A phenylalanine, set in a loop between an arginine and a methionine, is the most distinctive residue of the site considered here. It belongs to a STAS domain-containing protein from Thalassomonas, of which the sequence shown may be a single domain. The starting binder is a minibinder of 92 residues. Nothing has been assayed: every structure, and every effect on binding, is the prediction of a model.

Target sequence: MITIMDIIPNQDATGSQVMLNGQLDNSQCDALKHSIERLADNGAEVIELNCSRLRFMTGAGAGQINALLSRYSQLRLTQVSEPVAALLQLCGIIPSSPRTNQP

Starting binder sequence: SKIFEILIEFLESVAELLGLKLDEEEAEEIVEKVVEEVLEDNPGTPEDETPEEEDELTEEEEEILEKLFLRLIKALRKLIKAKKKSEEEEEE

The binder begins with its first and third helices against the site. From the first, S13 hydrogen-bonds to the backbone of target G59, while F10, V14, L17 and L18 cover a surface that includes target L87, L90 and C91. From the third, E62 and E66 form salt bridges with target R55, F69 meets the loop phenylalanine, F56, and the following turns lie along target E82 to L90. Each design is made from the best so far, the incumbent, and compared with it.

## Design 1: positions 10 and 62

Substituting F to I at position 10 and E to F at position 62 helps predicted binding. In the first helix, I10 rests on target T58, where the phenylalanine touched L87. In the third, position 62 trades its salt bridge with target R55 for packing against I2, R55 and F56. Covering this partly nonpolar patch may be worth more than an exposed ion pair, although the substitutions cannot be credited separately. Both are carried forward.

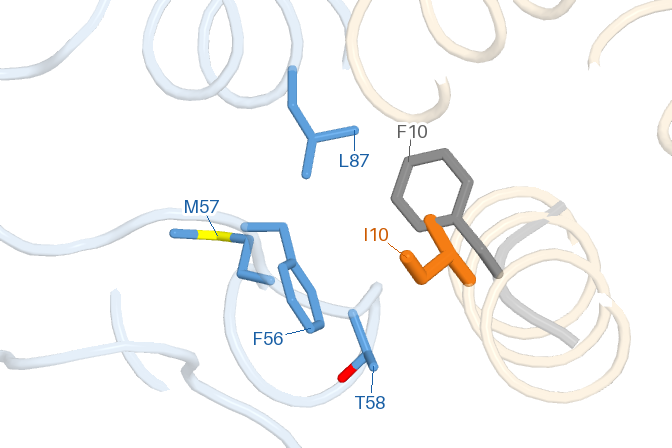
F to I at position 10 near target F56, M57, T58 and L87, with the old side chain gray, the new one orange and target residues blue. Throughout, dashed lines are the polar contacts of just the one model drawn; a bond that most other predictions lack is treated as absent in the text.

## Design 2: position 90

Compared with the incumbent, the binder carrying E to A at position 90 shows no change in predicted affinity. Neither side chain, near the end of the third helix, makes steady contact with the target, and the substitution is not kept.

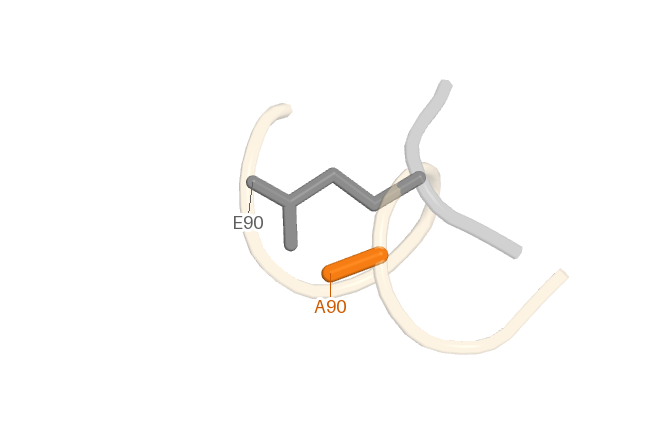
E to A at position 90, with no target residue close enough to draw.

## Design 3: positions 62 and 76

The design with F to I at position 62 and L to E at position 76 looks, in the model, about level with the incumbent. Isoleucine retains target R55 but loses I2 and F56, while glutamate touches target L90 as leucine did, presumably through its methylene groups. Unless the effects cancel, neither the ring at 62 nor a fully nonpolar residue at 76 is essential. Neither substitution is adopted.

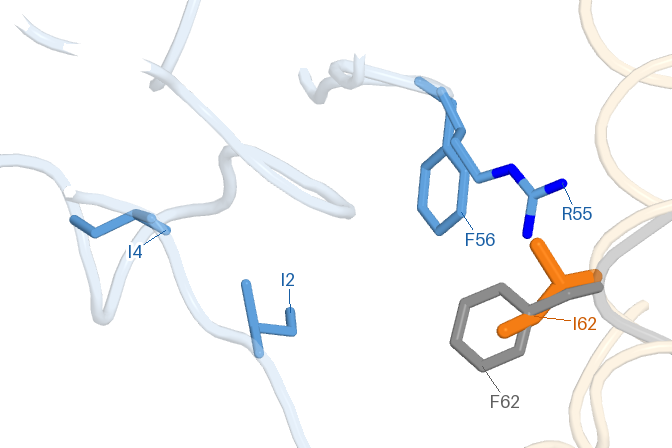
F to I at position 62, near target I2, I4, R55 and F56.

## Design 4: position 77

With R to D introduced at position 77, computed affinity holds steady. Both residues lie against target L90 from the third helix. A leucine offers no partner for either charge, which may explain why the reversal matters so little. The incumbent keeps its arginine.

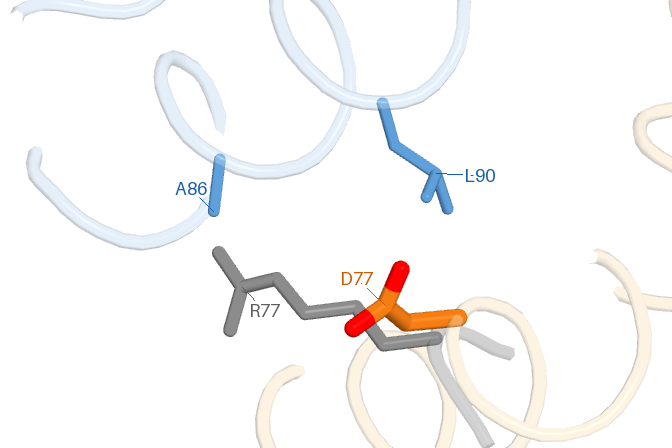
R to D at position 77, beside target A86 and L90.

## Design 5: position 56

Bearing E to P at position 56, the binder is predicted to bind with essentially unchanged strength. This binder loop position has no steady target contact before or after. The loop appears to accommodate proline's restricted backbone, but the incumbent stands.

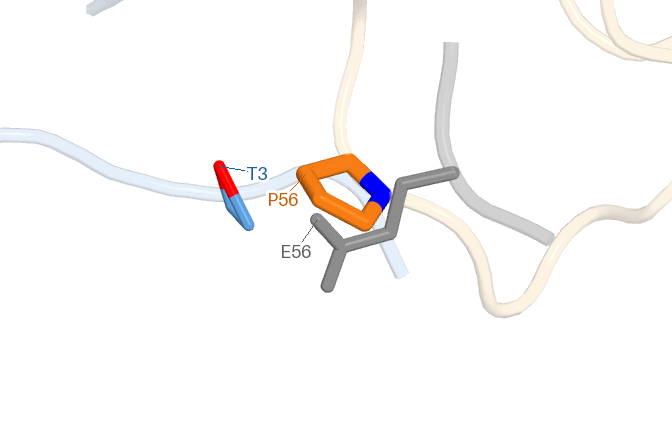
E to P at position 56, with target T3 nearby.

## Design 6: positions 54, 56 and 73

Combining E to P at positions 54 and 56 with I to V at position 73 improves predicted binding. Neither loop proline touches the target steadily, and the smaller valine keeps isoleucine's contacts with target A86 and L87. Elsewhere, binder E9 gains a hydrogen bond to target N26, binder F62 reaches G22 and binder F69 reaches M57, while binder L76 draws away from L90.

The prolines may stiffen the loop, or valine may let the helix settle differently. Since P56 alone made no difference, the gain probably needs at least one of the other substitutions. All three enter the incumbent.

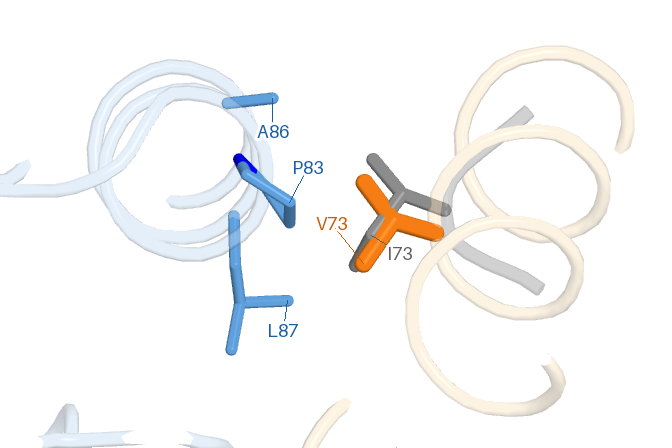
I to V at position 73, against target P83, A86 and L87.

## Design 7: positions 17, 65 and 69

Relative to the incumbent, the binder carrying L to V at position 17, L to F at position 65 and F to H at position 69 shows a large loss of predicted affinity. Binder L17 spanned target A62, G63 and C91, whereas the shorter valine reaches only G59. Position 65 stays on target F56. Histidine hydrogen-bonds to the backbone of target M57 but gives up packing with M57 and V84, and binder F62 loses F56. Poorer nonpolar packing is a plausible cause, though no single substitution is isolated. The design is discarded.

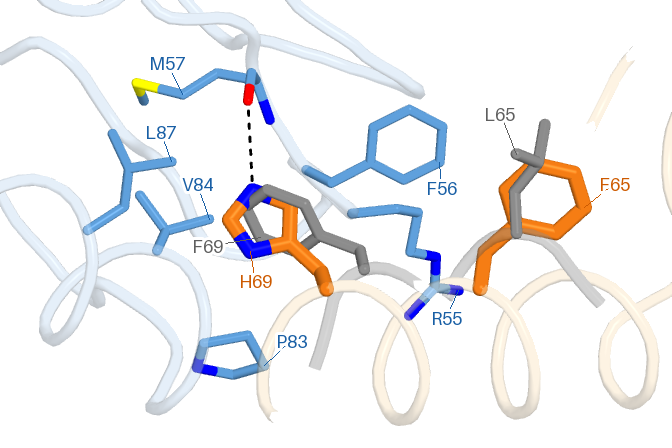
F to H at position 69 and L to F at position 65, among target R55, F56, M57, P83, V84 and L87.

## Design 8: positions 10, 17 and 69

The design with I to V at position 10, L to E at position 17 and F to Y at position 69 looks like a large step backward in the model. Valine retains target F56 but loses T58. Glutamate only grazes target G59 and G63, leaving the leucine's patch uncovered, and tyrosine makes the same contacts as histidine did, including the bond to the M57 backbone.

Designs 7 and 8 both remove L17, suggesting that the small target residues beneath it need a long nonpolar side chain. Both also put a polar ring at 69, however, so the cause remains uncertain. Nothing is carried forward.

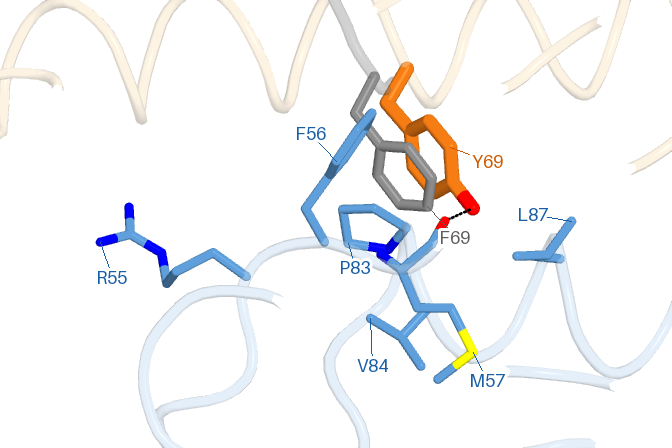
F to Y at position 69, among target R55, F56, M57, P83, V84 and L87.

## Design 9: position 62

With F to Y introduced at position 62, predicted affinity stays about the same. Either ring lies against target G22, R55 and F56, and the hydroxyl finds no new partner. Phenylalanine remains.

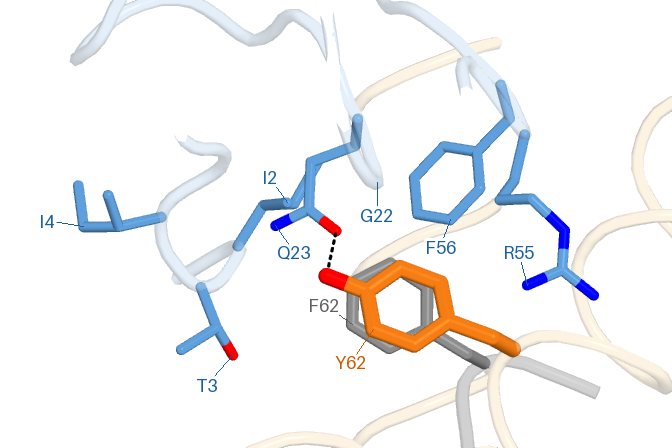
F to Y at position 62, near target G22, Q23, R55 and F56.

## Design 10: positions 69 and 76

Bearing F to L at position 69 and L to F at position 76, the binder is expected to bind about as strongly as before. Leucine keeps target F56 and P83 but gives up M57, V84 and L87, while F76 packs against target L90, which L76 only brushed. Either the broad reach of F69 is dispensable or other contacts compensate. The incumbent is retained.

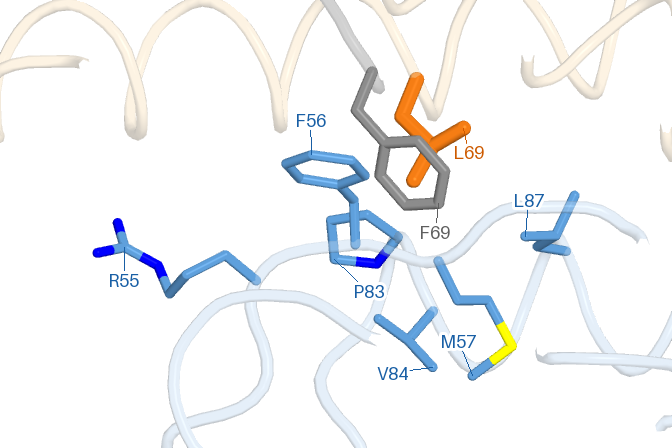
F to L at position 69, near target F56, M57, P83, V84 and L87.

## Design 11: positions 52 and 62

Substituting E to G at position 52 and F to Y at position 62 neither helps nor hurts predicted binding. Binder position 52 lies in a loop without steady target contact, and tyrosine again reproduces the packing on target G22, R55 and F56. The hydrogen bond from binder E9 to target N26 disappears, as it also did in design 10, suggesting that it contributes little. Neither substitution is kept.

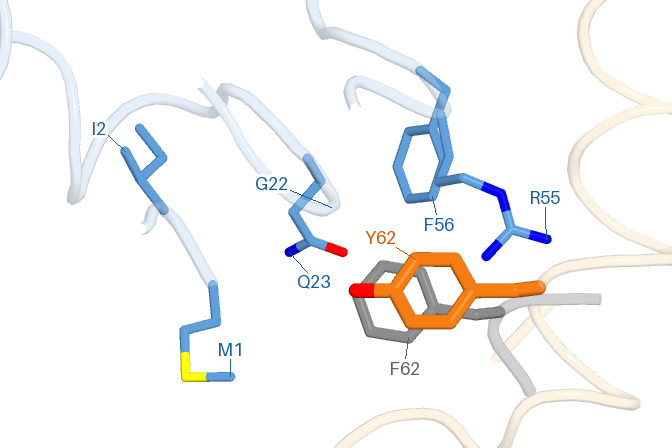
F to Y at position 62, near target I2, G22, Q23, R55 and F56.

## Design 12: position 69

Compared with the incumbent, the binder carrying F to Q at position 69 shows a gain in predicted affinity. Glutamine still packs against target F56 and P83, and it replaces the ring's other contacts with hydrogen bonds to the backbones of M57 and P83. Nearby, binder E66, L70 and V73 gain contact with target P83, E82 and L90, respectively.

The flexible amide seems to succeed by bridging the target's loop and helix. Leucine cannot form these bonds, and histidine and tyrosine, each tested alongside other substitutions, bonded only to M57. Here the gain belongs to one substitution, and Q69 joins the incumbent.

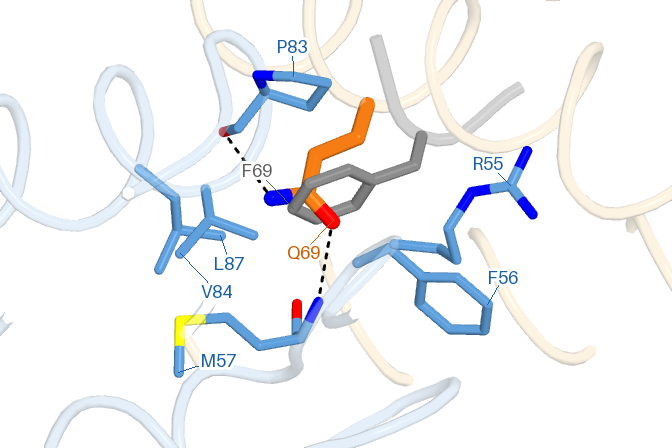
F to Q at position 69, among target R55, F56, M57, P83, V84 and L87.

## Design 13: position 44

The design with G to Q at position 44 looks equivalent to the incumbent in the model. Neither residue in this binder loop engages the target steadily, and glycine is retained.

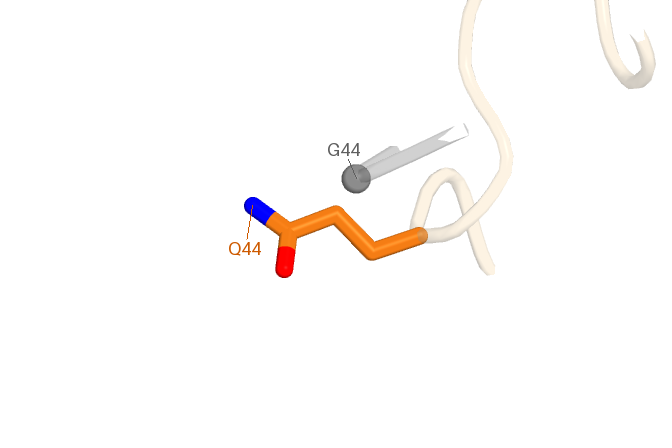
G to Q at position 44, with no target residue near enough to show.

## Design 14: positions 4, 5 and 57

With F to R at position 4, E to R at position 5 and L to F at position 57, computed affinity holds steady. Positions 4 and 5, in the first helix, lack steady target contacts before and after. In the binder's loop, F57 keeps leucine's contact with target F56 and adds Q23, without evident benefit. The incumbent is unchanged.

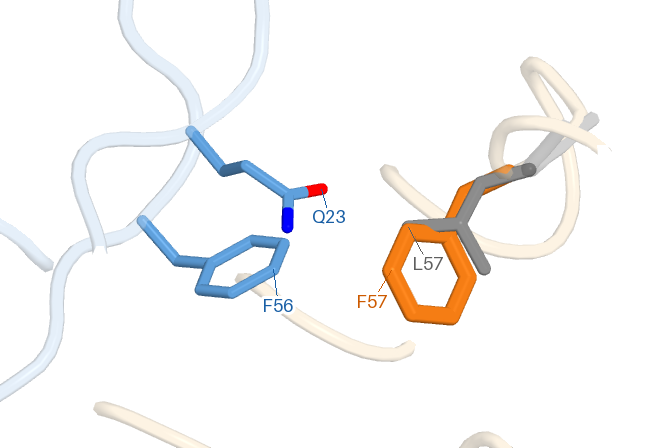
L to F at position 57, beside target Q23 and F56.

## Design 15: positions 18 and 65

Bearing L to Y at position 18 and L to M at position 65, the binder is predicted to bind less strongly. Leucine 18 rested on target C91, whereas tyrosine lies against L90 and hydrogen-bonds to its backbone. Methionine preserves the contact with target F56. Along the first helix, I10 loses target F56, V14 shifts from L87 to L90, and S13 loses its bond to the G59 backbone. The bulky tyrosine may displace this helix, though a contribution from methionine cannot be excluded. Both leucines stay.

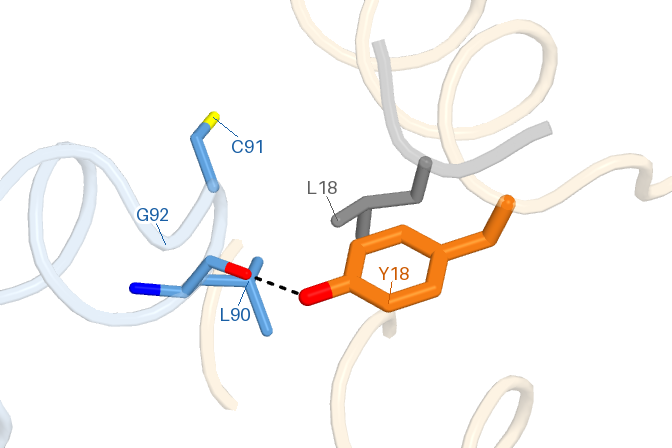
L to Y at position 18 near target L90, C91 and G92, with the old binder laid onto the new pose.

## Design 16: positions 6 and 48

Substituting I to M at position 6 and D to A at position 48 hurts predicted binding. Methionine touches target F56 as isoleucine did, and loop position 48 has no steady contact in either form. Binder L57 and F62, however, both lose target F56, and F62 also loses G22, while binder Q69 gains a bond to the R55 backbone. The longer side chain may disturb the cluster around F56, or the binder's loop may miss its aspartate. The design is set aside.

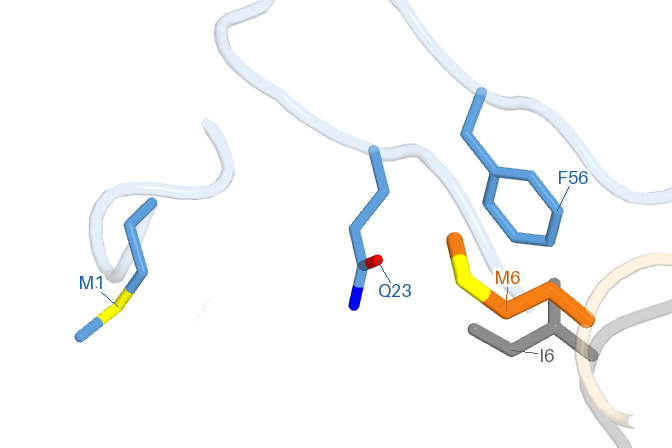
I to M at position 6, near target M1, Q23 and F56.

## Design 17: positions 2, 6 and 57

Relative to the incumbent, the binder carrying K to R at position 2, I to M at position 6 and L to F at position 57 shows a loss of predicted affinity. Arginine just brushes target I2, where lysine had no steady contact. Methionine remains on target F56, and F57 again adds Q23. These contacts do not explain the loss. Since F57 was tolerated in design 14 and M6 recurs from design 16, methionine is the likeliest cause, although it is never tested alone. The incumbent stands.

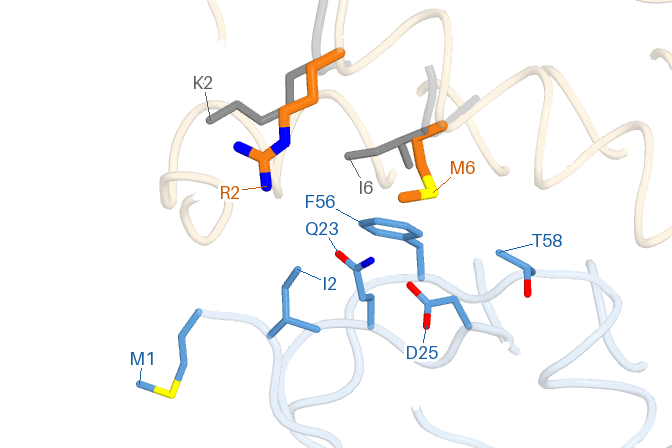
I to M at position 6 and K to R at position 2, near target M1, I2, Q23, D25, F56 and T58.

## What the target favors

The best binder is design 12, which carries I10, P54, P56, F62, Q69 and V73. It is predicted to bind far better than the starting design, and its interface is modelled with confidence.

Final binder sequence: SKIFEILIEILESVAELLGLKLDEEEAEEIVEKVVEEVLEDNPGTPEDETPEEPDPLTEEEFEILEKLQLRLVKALRKLIKAKKKSEEEEEE

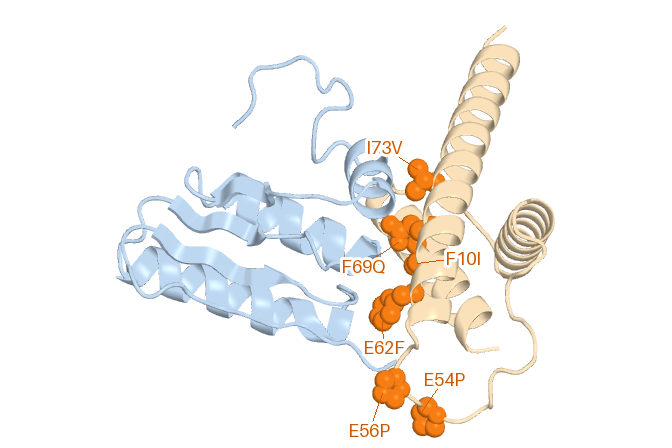
The final complex, with the target pale blue, the binder pale orange and side chains that differ from the start as orange spheres.

The predictions favor a binder that surrounds target F56 with nonpolar side chains, here I6, I10, L57, F62 and L65, with tyrosine serving equally at 62. Beside this cluster they favor glutamine at 69, bonded to the backbones of target M57 and P83, while binder E59 and E66 pair with target R55. In the first helix, the preferred arrangement has S13 bonded to the target G59 backbone, V14 on L87, and leucines at 17 and 18 covering the surface around C91. Binder L70 and V73 supply aliphatic packing along the target helix from E82 to L90, whereas positions 76 and 77 tolerate charge. Prolines at 54 and 56 accompany a predicted gain, but most substitutions away from the interface make little difference.

The predictions argue against a short or charged residue at 17, a polar ring at 69, tyrosine at 18 and methionine at 6, although each of these cautions rests on designs with several substitutions. Overall, they favor closely fitting nonpolar side chains, with hydrogen bonds added where the surrounding packing is preserved.